The target is a plasmid stabilization protein from Candidatus Giovannonibacteria, possibly just one domain of it.

Target sequence: MWRIDFSARAEKFLKQNRISKEDIFESLSLAIKKFQGEKVNIDIKRMKGKWEKFYRIRKGEMRIIANFDFDNSSIFVDVIDWRGRAYK

The site combines a helical face (E22, D23, F25, E26, S29, L30, I32, K33) with the N-terminal M1 and W2 and the strand residues R3, I4 and I75. The binder is a 123-residue nanobody.

Starting sequence: QVQLQESGGGLVQAGGSLRLSCTASGRTRSLNAAGWFRQAPGKDREFVAAIYLIIEGTDNAGSVKGRFTISRDNAKNTVYLQMNSLKPEDTAVYYCAASRLYDIRTSETYDYWGQGTQVTVSS

Numbering is sequential along each chain, not by an antibody scheme. All structures and binding changes here are computed, and none has been confirmed by measurement. Each trial makes its swaps on the best design so far, the template, beginning with the starting nanobody, which the prediction cannot place reliably on the target.

Trial 1 is R29E/S30D/Y102I, and its predicted effect on binding is negative. CDR1 turns more acidic and CDR3 loses an aromatic ring. Neither design docks convincingly, so contacts cannot explain the drop.

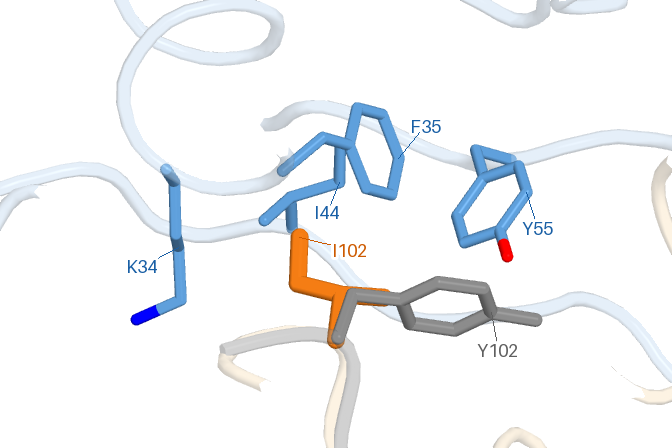
Y102I near target K34, F35, I44 and Y55, with the old binder laid onto the new pose (old side chain gray, new orange, target blue). In every panel, a dashed line is a polar contact in that particular model; the text counts only contacts that most of the models share.

Trial 2, I55L/Y102F, is judged a worse binder than the template in the prediction. These are conservative swaps in CDR2 and CDR3, and the placement stays too uncertain to say what either does.

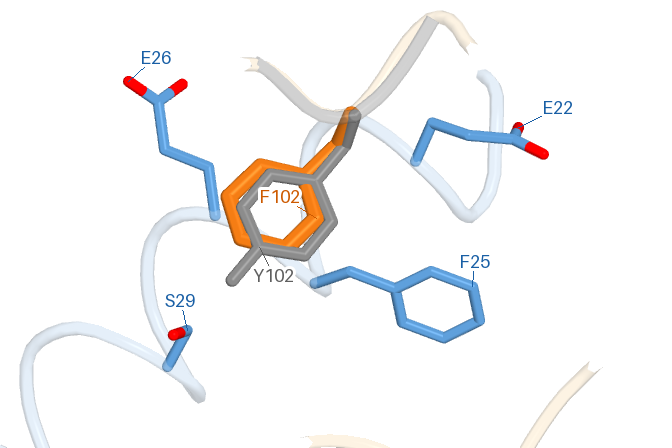
Y102F with target E22, F25, E26 and S29.

In trial 3, Y52M/E56Y behaves as a weaker binder in the model. CDR2 loses one ring, gains another and sheds a charge, still without a dependable pose. The starting sequence remains the template.

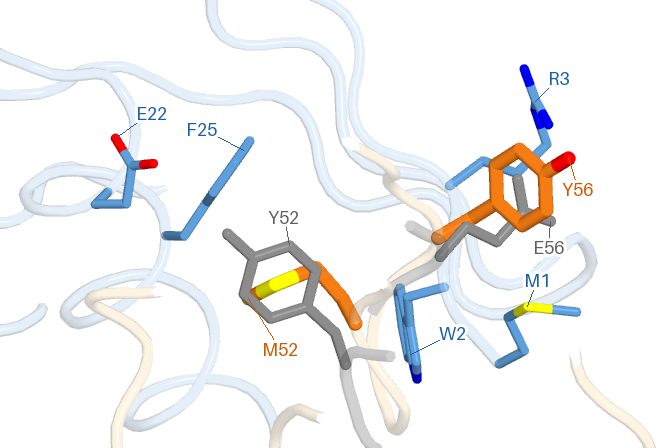
E56Y and Y52M with target M1, W2, R3, E22 and F25.

Trial 4, G57Y/Y102F, is predicted to be beneficial for binding, and a defined interface appears. Y57 in CDR2 rests against target F25, while F102 in CDR3 lies on target E26 and S29. A ring in place of glycine plausibly gives the exposed phenylalanine a partner, though the swaps are not tested separately. Both carry forward.

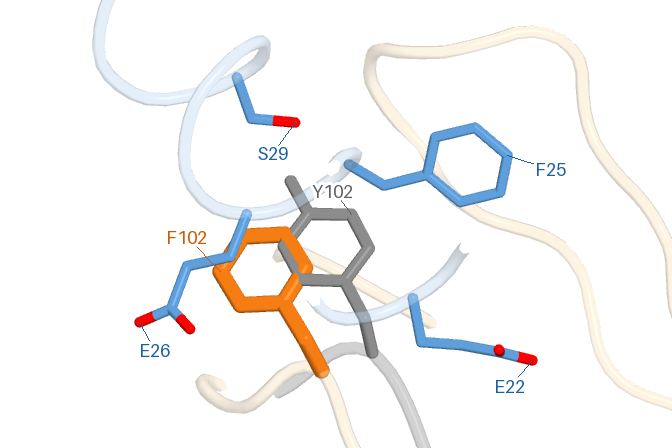
Y102F alongside target E22, F25, E26 and S29.

Trial 5 brings D103R/I104L, whose computed effect on binding is strongly positive. Neither old CDR3 residue holds a steady contact. Now R103 forms salt bridges with target E22 and D23, and L104 makes a backbone hydrogen bond to target E22. Binder I54 also picks up target S29, while binder Y52 leaves target E22. Turning a negative charge positive beside an acidic patch is the likeliest reason for the gain. This becomes the template.

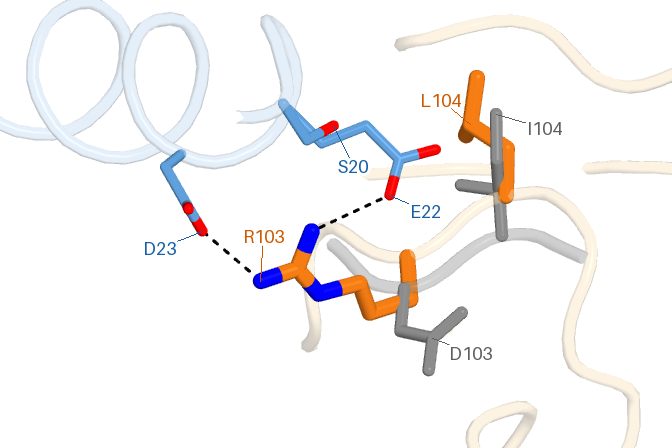
D103R and I104L with target S20, E22 and D23.

In trial 6, E56T/R103L is judged far worse for predicted binding. In the template, E56 lies along target M1, W2 and R3, with a backbone-to-backbone hydrogen bond to W2. Threonine is shorter, and leucine cannot replace the salt bridges of R103. With both ends of the interface altered, the pose becomes unreliable.

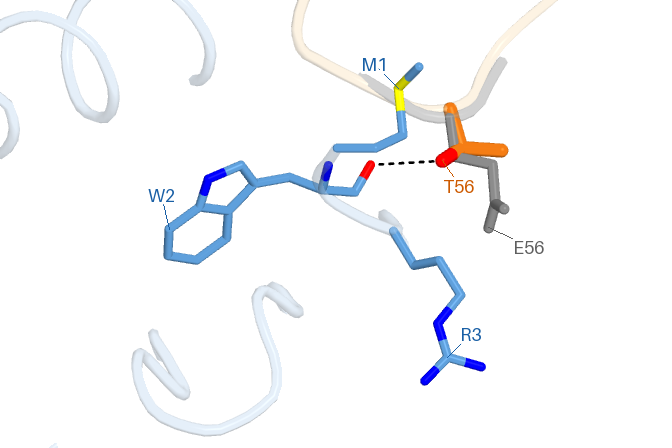
E56T with target M1, W2 and R3.

Trial 7, R29F/F102W, comes out as a poorer binder in the model. R29 in CDR1 only grazes target K33, and phenylalanine there finds no steady partner. W102 covers the same target E26 and S29 as F102, so the larger ring adds no reach. The contacts leave the loss largely unexplained.

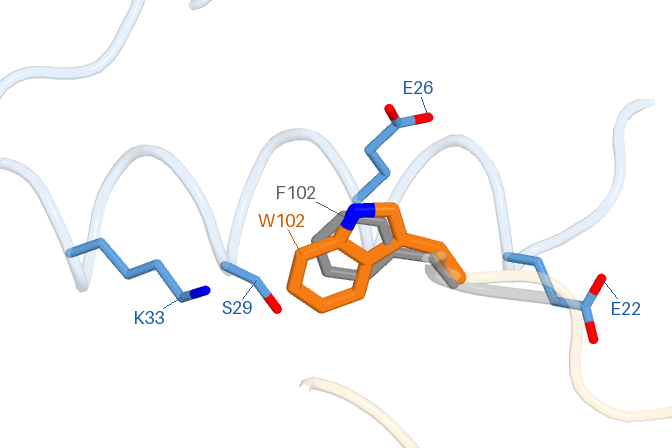
F102W with target E22, E26, S29 and K33.

For predicted binding, trial 8's R29Q/R103N is detrimental. Q29 gives up the faint touch on target K33. Probably more important, the short, neutral N103 just brushes target E22, where arginine pairs with both E22 and D23.

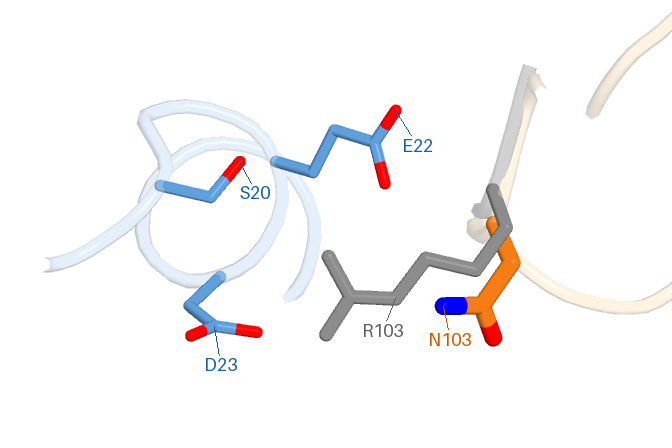
R103N with target S20, E22 and D23.

Trial 9 is I54V/I55T/R103I, and the predicted effect is strongly negative. In the template, I54 hydrogen-bonds backbone to backbone with target W2 and contacts target S29, I32 and K33, while I55 sits on target I4, F25 and S29. The swaps shrink both side chains, make one polar and remove the charge at 103. No trustworthy pose survives, and the blame cannot be divided.

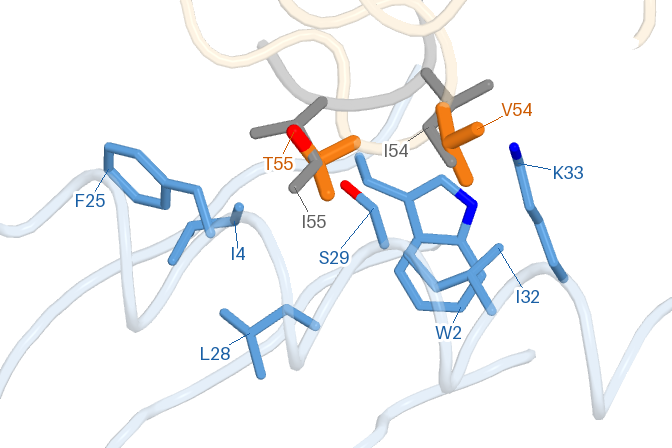
I55T and I54V with target W2, I4, F25, L28, S29, I32 and K33.

Trial 10, N32W/Y52H, is judged a far weaker binder in the prediction. N32 in CDR1 hydrogen-bonds to target K33, and tryptophan trades that for packing against target S29, L30 and K33. H52 loses the tyrosine's hold on target F25 and only skims target M1 and S29. Added bulk apparently does not make up for those specific interactions.

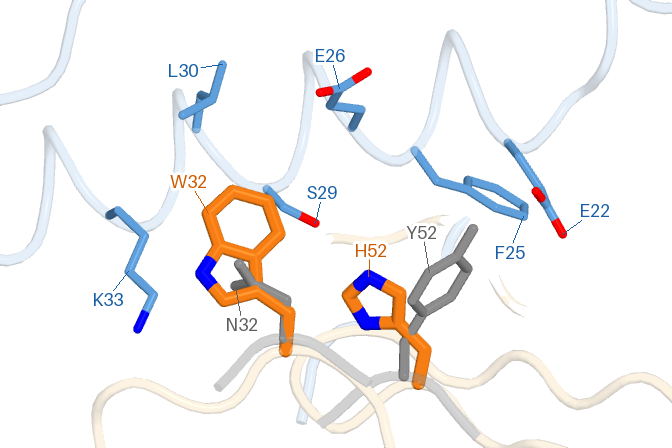
N32W and Y52H with target E22, F25, E26, S29, L30 and K33.

In trial 11, I55L/L101G behaves as an improved binder in the model. L55 keeps target I4 and F25 but lets go of S29, and position 101 has no steady contact before or after. Leucine may fit the patch better, or glycine may let CDR3 relax, but the contacts don't settle it. I55L is also part of the loss in trial 2, so context seems to matter. Both swaps join the template.

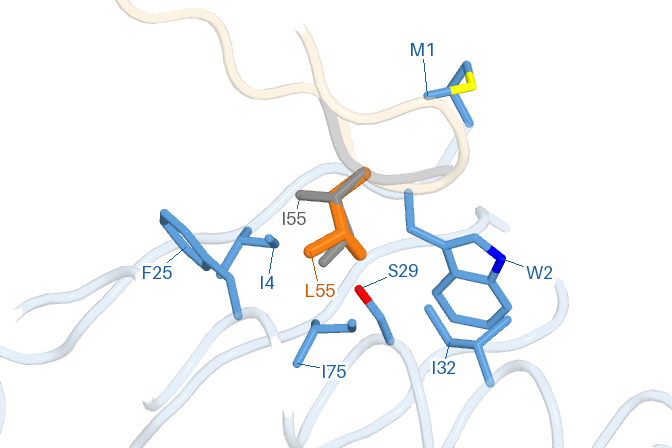
I55L with target M1, W2, I4, F25, S29, I32 and I75.

Trial 12, Y52I/I54V/Y57R, is predicted to be very detrimental to binding. I52 and R57 still reach target F25, and R57 adds target I4, but both rings are gone. V54 holds target S29 and I32 while losing K33. The backbone bonds to target W2 move from binder positions 54 and 56 to L55, which suggests that CDR2 has slipped. Binder E56 and R72 also lose target R3 and M1 respectively, and a new backbone bond between binder R29 and target K33 does not rescue the design.

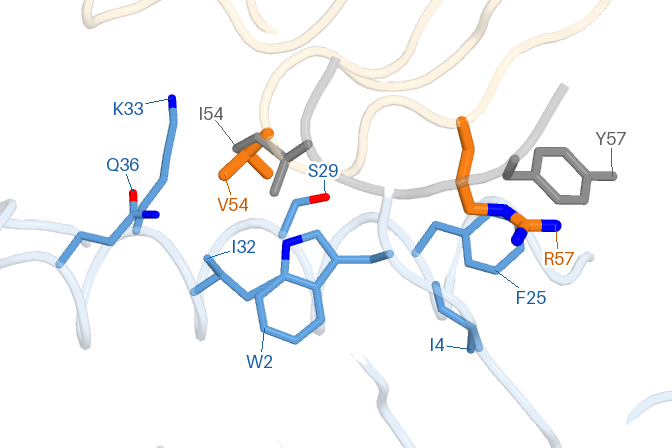
I54V and Y57R with target W2, I4, F25, S29, I32, K33 and Q36.

Trial 13 is L31I/A33V/A34M, with a positive computed effect on binding. L31 has only a glancing contact with target K33, and none of the new CDR1 residues touches the target steadily. Any benefit is presumably indirect, perhaps from firmer packing within the nanobody. All three carry forward.

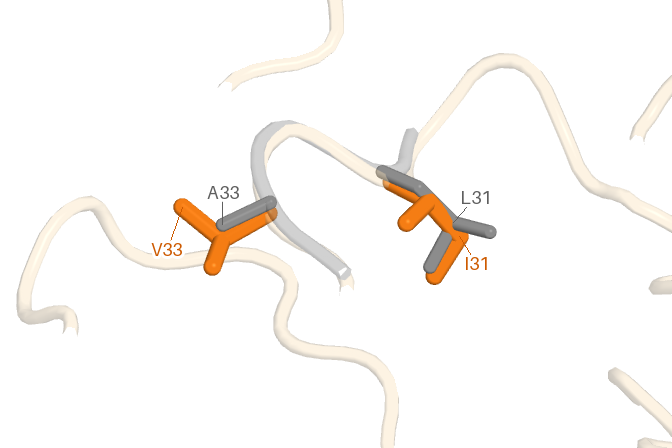
L31I and A33V, with no target residue close enough to be drawn.

In trial 14, Y52I/I54V is judged worse than the template for predicted binding. I52 stays on target F25, V54 trades target K33 for S29, and backbone bonding to target W2 again shifts to L55. Binder F102 also loses target L30. The drop is milder than in trial 12, hinting that Y57 is worth keeping, although the templates differ.

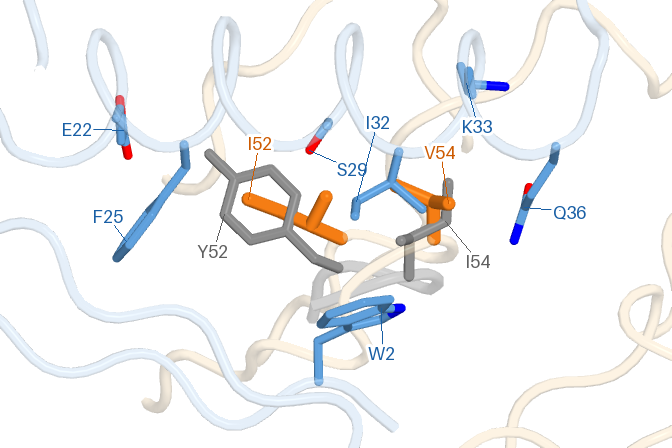
I54V and Y52I with target W2, E22, F25, S29, I32, K33 and Q36.

Trial 15, Y52V/Y57M/R105Y, behaves as a compromised binder in the model. V52 falls away from target F25 and barely reaches S29, while M57 contacts target I4 and F25. Y105 gains target E22, where R105 has no steady contact, and binder D59 is no longer close to that same acid. Those look helpful, but the bonding to target W2 slips to L55 once more. Since I54 is unchanged, the tyrosines may help hold CDR2 in register.

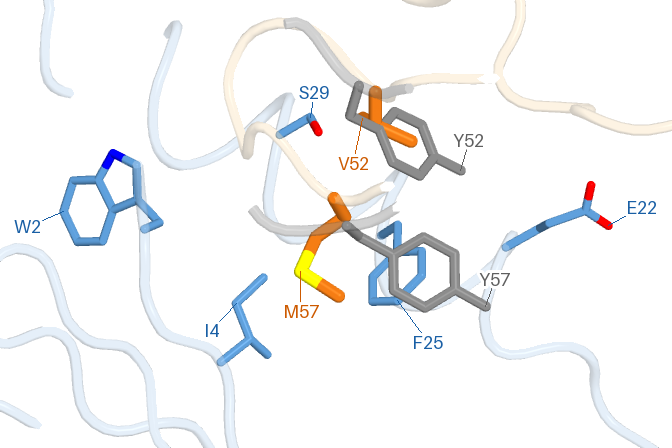
Y57M and Y52V with target W2, I4, E22, F25 and S29.

For binding, trial 16's N32W/L55M/F102R is predicted to be severely detrimental. It replaces the asparagine bonded to target K33, the leucine on target I4 and F25, and the ring lying across target E26, S29 and L30. The nanobody can no longer be placed with confidence. N32W features in both this large loss and that of trial 10, but never alone.

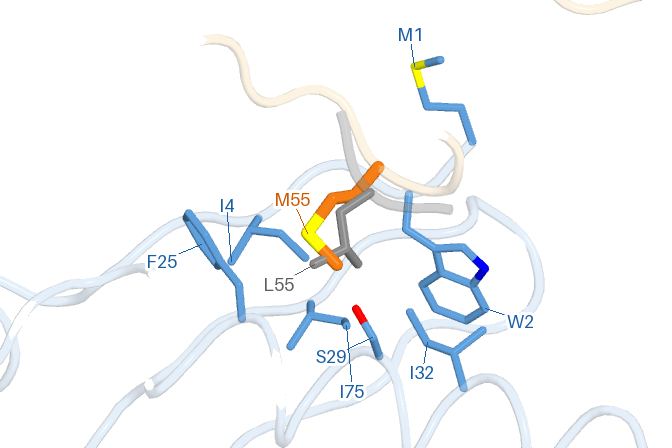
L55M with target M1, W2, I4, F25, S29, I32 and I75.

The best design overall is the one from trial 13, carrying L31I/A33V/A34M/I55L/G57Y/L101G/Y102F/D103R/I104L. It has a confidently modelled interface and is predicted to bind far better than the start.

Final sequence: QVQLQESGGGLVQAGGSLRLSCTASGRTRSINVMGWFRQAPGKDREFVAAIYLILEYTDNAGSVKGRFTISRDNAKNTVYLQMNSLKPEDTAVYYCAASRGFRLRTSETYDYWGQGTQVTVSS

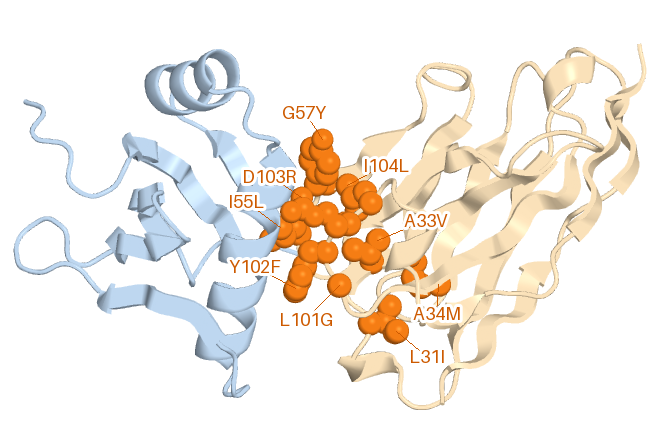
The final complex, with the target pale blue, the binder pale orange and side chains that differ from the start as orange spheres.

For this target, the predictions favor a CDR2 that pairs with the backbone of target W2 through binder I54 and E56, with the isoleucine also covering target I32 and K33. Around target F25 they favor tyrosines at 52 and 57 and a leucine at 55 that also reaches target I4. In CDR3 they favor phenylalanine at 102 on the helix and a long, positive side chain at 103 facing target E22 and D23, with L104 resting against E22. In CDR1, the small, polar N32 suits target K33.

The swaps to avoid, bearing in mind that all come in combinations, are those that remove the charge at 103, replace the CDR2 tyrosines, shorten I54 or put a bulky ring at 32. Binder D59 still sits near the like charge of target E22, an untested place to look for more. Extra contact alone is a poor guide here: the favored designs keep charges paired and CDR2 in register.